The target is a cyclic nucleotide-binding domain-containing protein from Bdellovibrionales.

Target sequence: MYSLIKKQANDVVLTEGTLEPYIYIIKSGTLNAIKSHGRQTQVIAQLNPGDFVGEMAHLGSVKAHSASIVAAVDSELIQIDADKIFDVLAQNPIWLKALLKNLVKKIEVANNKQHPKFN

Starting nanobody, numbered sequentially along the chain: QVQLQESGGGLVAAGGSLRLSCAASGNTDNIFIMGWYRQAPGKERELVASINVVGATRYADSVKGRFTISRDNAKNTVYLAMASLKPEDTAVYYCAALKLYGGSRPSSNPNEYDYWGQGTQVTVSS

Structure prediction before any mutation:
Amino acid sequence: MYSLIKKQANDVVLTEGTLEPYIYIIKSGTLNAIKSHGRQTQVIAQLNPGDFVGEMAHLGSVKAHSASIVAAVDSELIQIDADKIFDVLAQNPIWLKALLKNLVKKIEVANNKQHPKFN
Amino acid sequence: QVQLQESGGGLVAAGGSLRLSCAASGNTDNIFIMGWYRQAPGKERELVASINVVGATRYADSVKGRFTISRDNAKNTVYLAMASLKPEDTAVYYCAALKLYGGSRPSSNPNEYDYWGQGTQVTVSS
């Protein structure tokens, strides 16, 4: 079902603008979400144990990671195949998937208000 | 695109110190991690230390407490202060840089460094 993955400080977990078949949960350690705009990179969030990583690219409107994710310290991640999550959703009433997509959309809207694009 | 120029290598007695520098030039946009690797004759290249733009560092176990990596973001330059040098630190030291942005990465491995310097020799005599 899922795997335990170890990362060392400065290991890149996810790259902005890409999509891979996995979603992660932080078991231990700390990761940073980093956005690159032009000549600047900016840490936009710190991610802690219990947080999901990469789920928005799979559940959201844009099928690409909106930020790169880099381990800030040695960390352990639970790796989940994104297709298995969708298999679970397909085995449940259709409103569950609709609820999740609606929540993701609300989060996307909230993030755009707090972190507007650099242009 | 990016050129990395190492300096500061040389011959030093055991117990001595050296400070390596690596300046990045060219298209340095979105360089996020810079670091030092070393390779002794007949051995594989190994990570010595790395640092990212927000100051997070990583060291090989063999150099912890003796080496310190630092960076000057304004100059796109990293430094490796090496103290208490041992003969086993003898190697060619390479500067390397990794960009986080740009979907045209040449490798699918997100932890493979994009740019490498020519190397600088460090020799520690007993």

Every structure and binding effect described here is a computed prediction, not a measurement.

The first design makes R58S/N111I in the starting nanobody, the initial template. Arg58 in CDR2 lies against target Gln8 and Ala9 and forms a salt bridge with Asp11, while Asn111 in CDR3 contacts target Asp11 and Val12 and hydrogen-bonds to the Val12 backbone. The pair is predicted to weaken binding. No reliable pose emerges, but serine cannot keep the salt bridge, nor isoleucine a side-chain hydrogen bond, so either loss could matter.

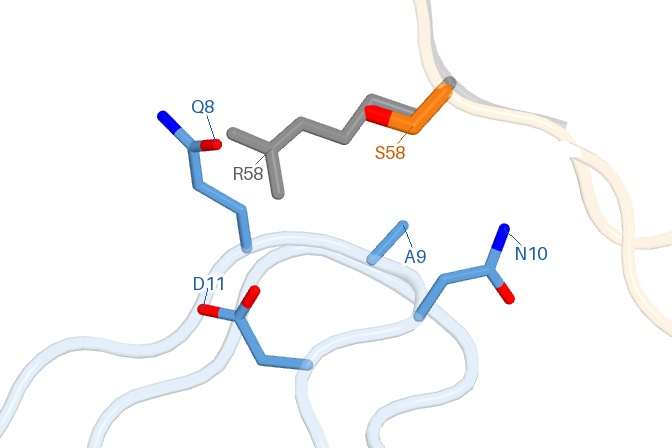
R58S near target Gln8, Ala9, Asn10 and Asp11, with the old side chain gray, the new one orange and target residues blue. In every panel, a dashed line is a polar contact in that particular model; the text counts only contacts that most of the models share.

T57L replaces a CDR2 threonine that only grazes target Ala9 and Asn10. Predicted affinity is higher, and this design becomes the template. Leucine makes the same marginal contacts, which leaves the gain unexplained.

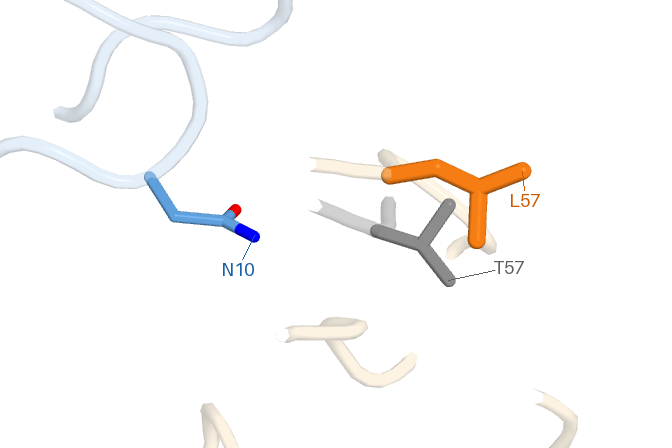
T57L beside target Asn10.

In A56T/P106N, the CDR2 alanine hydrogen-bonds through its backbone to target Asn10, and the CDR3 proline has no lasting contact. The design outperforms the template in silico and replaces it. Thr56 keeps the bond and adds packing against target Asn10 and Ala72, while Asn106 brushes target Asp11. The pose also shifts: binder Val53 meets target Thr41, and binder Gly103 and Ser104 bond to target Thr15 and the Val12 backbone, respectively. In exchange, binder Asp29, Leu100 and Asn111 lose packing or bonding to target Arg39, Ile34 and Val12, in that order. Threonine's extra bulk may help, but its effect cannot be separated from that of freeing CDR3 from proline.

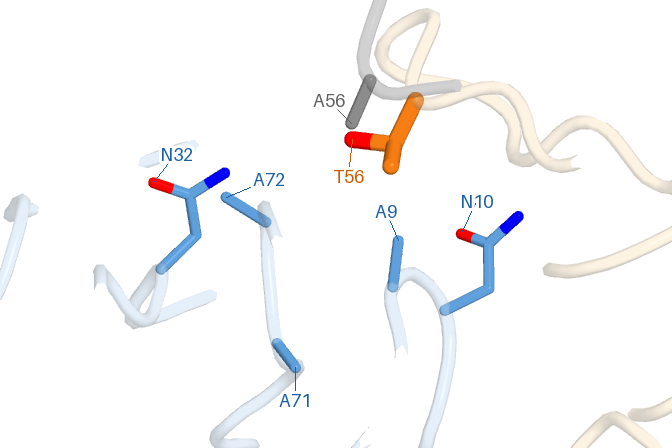
A56T among target Ala9, Asn10, Asn32, Ala71 and Ala72.

L57P/Y101F alters two peripheral residues, Leu57 beside target Ala9 and Asn10, and CDR3 Tyr101 at the edge of target Thr15. The predicted effect is negative. Phe101 sits much as tyrosine did, and Pro57 makes no steady contact. Binder Phe32 gains target Val12, but binder Ser50 loses its bond to target Asn10 and binder Thr56 loses its packing, suggesting that proline distorts CDR2.

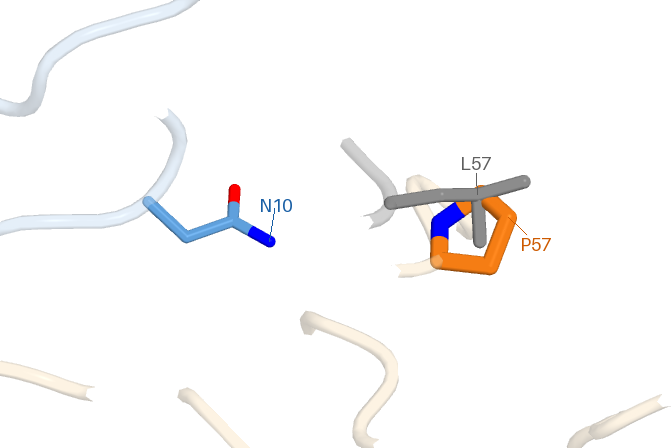
L57P beside target Asn10.

Next comes N52T/S107V. Asn52 in CDR2 hydrogen-bonds to target Asn10; Ser107 in CDR3 rests on Asn10 and bonds to target Asp11 through both backbone and side chain. This combination is computed to be strongly unfavorable. Thr52 merely packs against Asn10, and Val107 keeps the packing and backbone bond but has no hydroxyl for Asp11. Binder Thr56 trades its packing for another bond to Asn10. The lost polar interactions probably outweigh that compensation.

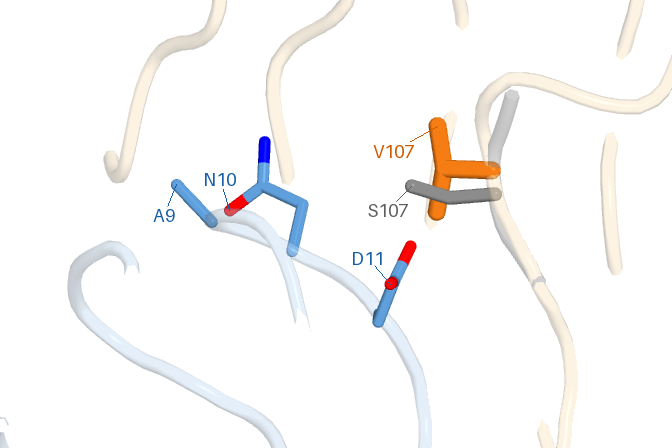
S107V with target Ala9, Asn10 and Asp11.

R105L/S108D lies entirely in CDR3, where Arg105 packs against target Val12 and pairs with it backbone to backbone, and Ser108 skims target Gln8 and Asp11. Predicted affinity is far lower. The model finds no dependable pose, so the cause is uncertain, though the new aspartate could repel target Asp11.

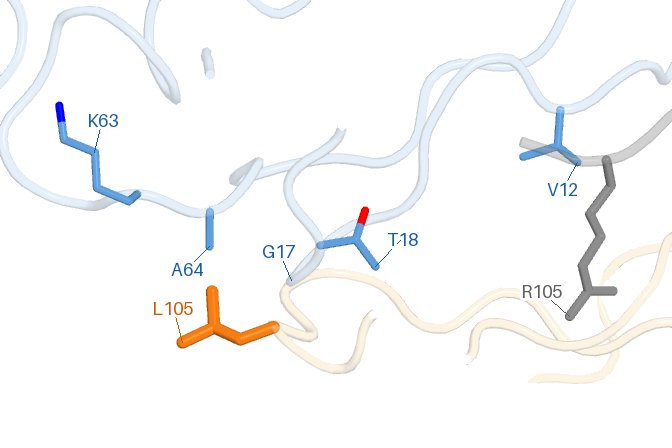
R105L overlaid on the template's pose, with target Val12, Gly17, Thr18, Lys63 and Ala64.

R58S/L100N changes Arg58, which now contacts and hydrogen-bonds to target Gln8, and CDR3 Leu100, which sits on target Val12 and Ser68. The design underperforms badly in silico. Its placement is unresolved, but serine probably falls short of Gln8, and a polar amide is a poor match for the largely nonpolar surface around Val12.

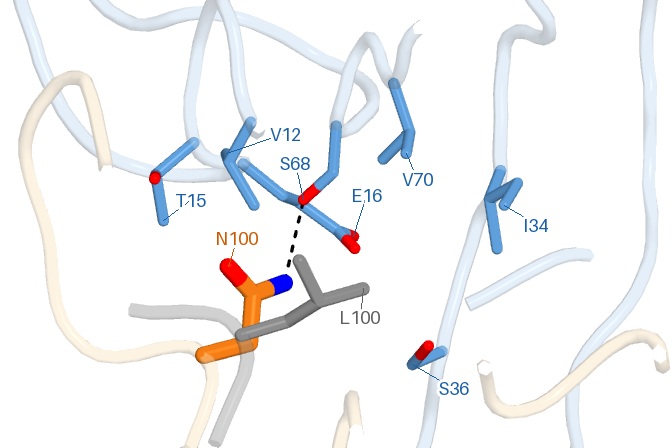
L100N amid target Val12, Thr15, Glu16, Ile34, Ser36, Ser68 and Val70.

L100I/Y101N edits the same leucine on target Val12 and Ser68, along with Tyr101 and its light contact with target Thr15. These edits are predicted to weaken binding greatly, and no trustworthy pose results. Isoleucine is still hydrophobic, so either its branching near the backbone fits poorly or the loop needs the aromatic ring at 101.

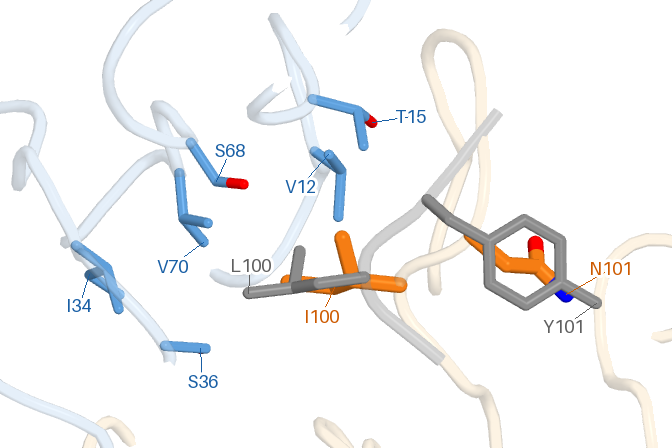
L100I/Y101N near target Val12, Thr15, Ile34, Ser68 and Val70.

With L100P/Y101E, proline replaces the leucine against target Val12 and Ser68, and glutamate replaces the tyrosine bordering target Thr15. The predicted effect is strongly negative. Again the binder has no settled position. Proline may both shorten the hydrophobic reach and bend CDR3, although the added charge could also contribute.

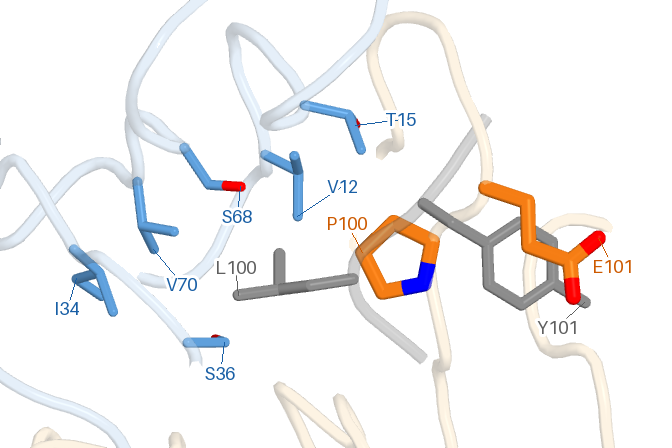
L100P/Y101E near target Val12, Thr15, Ile34, Ser68 and Val70.

T28I/V53S changes CDR1 Thr28, which has no persistent target contact, and CDR2 Val53, which leans on target Thr41. The pair is predicted to strengthen binding and is carried into the template. Ile28 now packs against target Arg39, plausibly along its aliphatic stem, and Ser53 hydrogen-bonds to Thr41. Both suit their partners, and either could account for the gain.

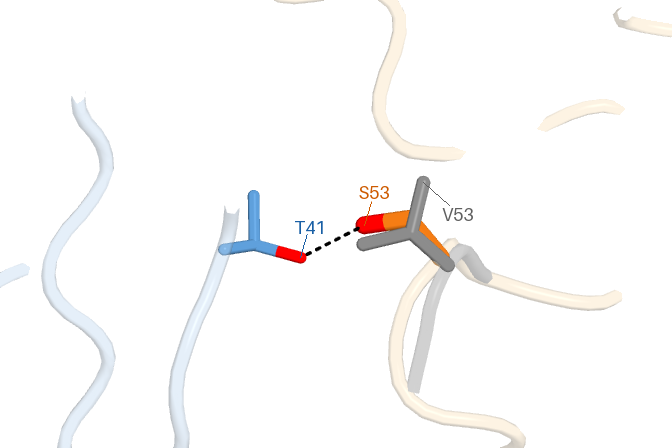
V53S beside target Thr41.

F32P/L100F involves CDR1 Phe32, which covers target Ile34 and Val70, and Leu100 on target Val12 and Ser68. Predicted affinity is much lower. No convincing pose is available to inspect, but proline would give up the broad aromatic surface, and phenylalanine may crowd the space that leucine fills.

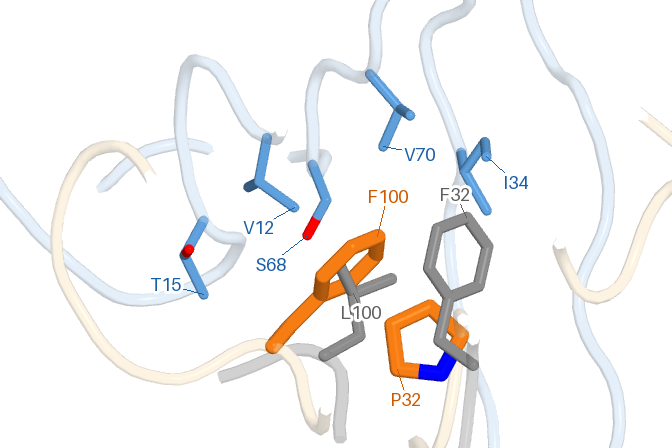
F32P/L100F with target Val12, Thr15, Ile34, Ser68 and Val70.

Before R58Y/S104D, Arg58 packs against and bonds to target Gln8 and, in this template, forms a salt bridge with target Asp74. Ser104 in CDR3 bonds to the target Val12 backbone. The design is computed to be unfavorable. Tyr58 retains only the packing on Gln8. Asp104 exchanges its backbone bond for a salt bridge with target Lys7 and contact with Val13, and binder Asp29 leaves target Gly38. The new charge pair apparently does not repay the polar contacts lost.

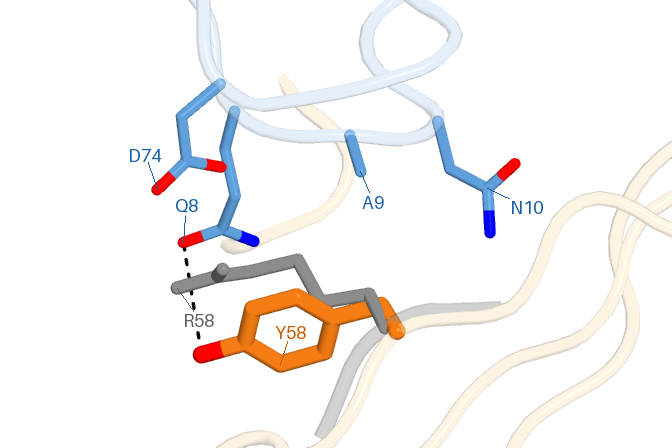
R58Y with target Gln8, Ala9, Asn10 and Asp74.

N30Q/S108G edits CDR1 Asn30, on the fringe of target Ser36 and Gly38, and Ser108, which now hydrogen-bonds to target Gln8. It outperforms the template in silico and takes its place. Gln30 only brushes target Gly38, and Gly108 only brushes target Asp11. However, binder Arg58 regains its salt bridge with Asp11, and binder Ser107 adds a bond to the target Asn10 backbone. Glycine may give these residues room to settle, though its effect is not isolated.

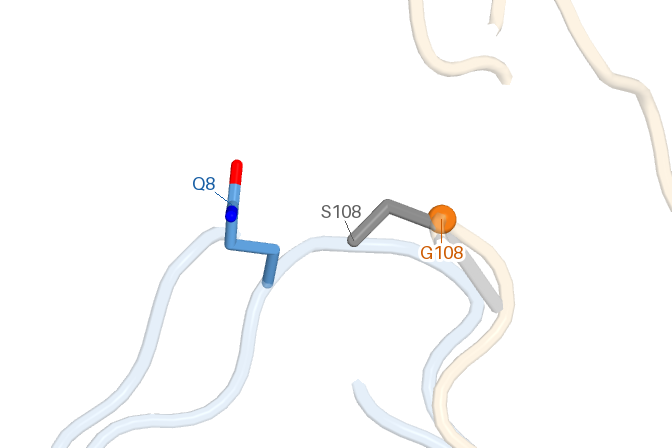
S108G beside target Gln8.

G103N adds a side chain to a CDR3 glycine whose backbone bonds to target Thr15. This edit underperforms in silico. Asn103 loses the bond and only skirts target Thr15 and Glu20, while binder Ser104 picks up a backbone bond to Glu20. The loop probably needs glycine's small size or flexibility to approach Thr15 closely.

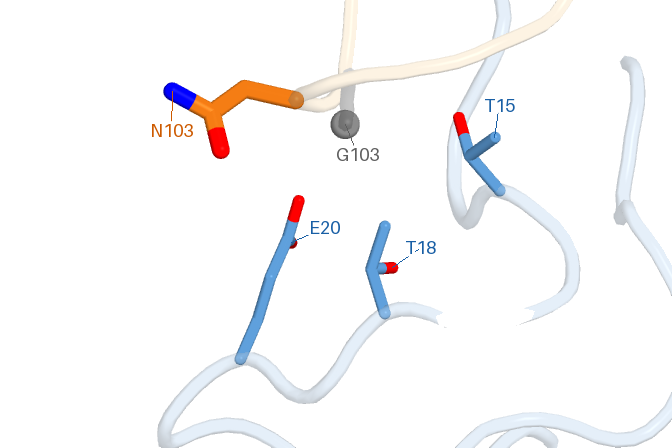
G103N near target Thr15, Thr18 and Glu20.

Y101R/R105Y changes Tyr101, lightly touching target Thr15, and Arg105, which packs and pairs backbones with target Val12. The predicted effect is sharply negative. Tyr105 preserves both interactions, and Arg101 gains a backbone bond to Thr15. Binder Gly103 and Ser104 bond to target Glu20 and Lys7, respectively, and binder Ser53 packs on target Thr41. Meanwhile, binder Arg58 loses its bond to target Gln8, and binder Leu100 slips off target Ser68. Those losses may matter, but the contacts do not readily explain so large a drop.

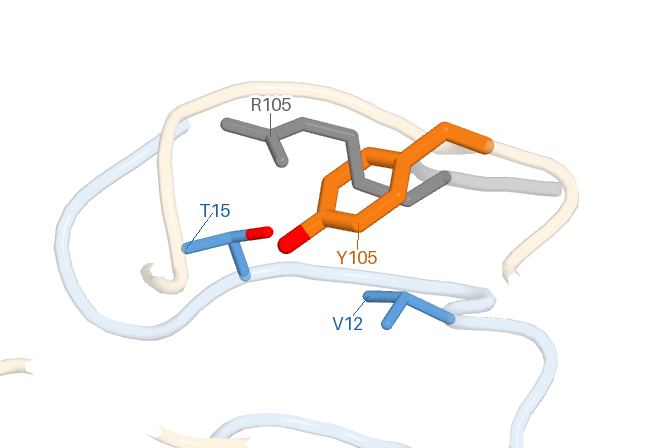
R105Y with target Val12 and Thr15.

The best design overall carries T28I/N30Q/V53S/A56T/T57L/P106N/S108G. Its predicted affinity is far higher than that of the starting nanobody, with moderate confidence in the modelled interface.

Final sequence: QVQLQESGGGLVAAGGSLRLSCAASGNIDQIFIMGWYRQAPGKERELVASINSVGTLRYADSVKGRFTISRDNAKNTVYLAMASLKPEDTAVYYCAALKLYGGSRNSGNPNEYDYWGQGTQVTVSS

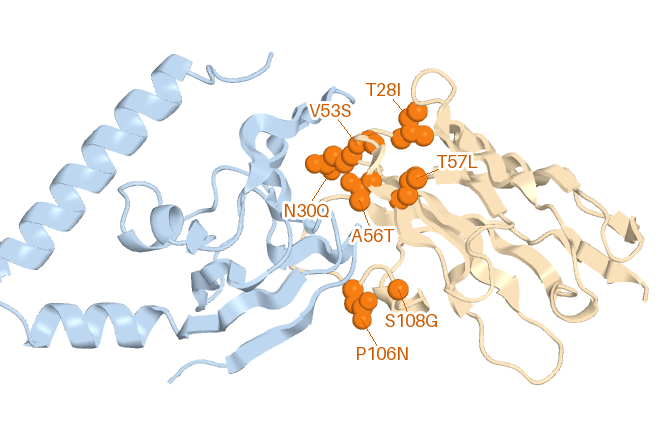
The final complex, with the target pale blue, the binder pale orange and side chains that differ from the start as orange spheres.

The predictions favor a binder that surrounds the target strand at Asn10, Asp11 and Val12 with hydrogen bonds. Binder Ser50, Asn52 and the Thr56 backbone engage Asn10, with Ile33 packed alongside. Binder Ser107 offers a small hydroxyl to this strand, Arg105 pairs backbones with Val12, and Arg58 supplies a long, positive side chain for target Gln8 and Asp11. Hydrophobic cover comes from binder Phe32 on target Ile34 and Val70, and from binder Leu100 on target Val12 and Ser68. Glycine is favored at binder 103 next to target Thr15, and the best design also has glycine at 108 and serine at 53, facing target Thr41.

The predictions argue against removing the hydrogen bonds of binder 52 and 107, putting proline at 32 or 57, or adding aspartate at 104 or 108. Every design replacing binder Arg58, Leu100, Tyr101 or Arg105 also underperforms in silico. All of these are tested only in pairs, so the individual warnings remain provisional.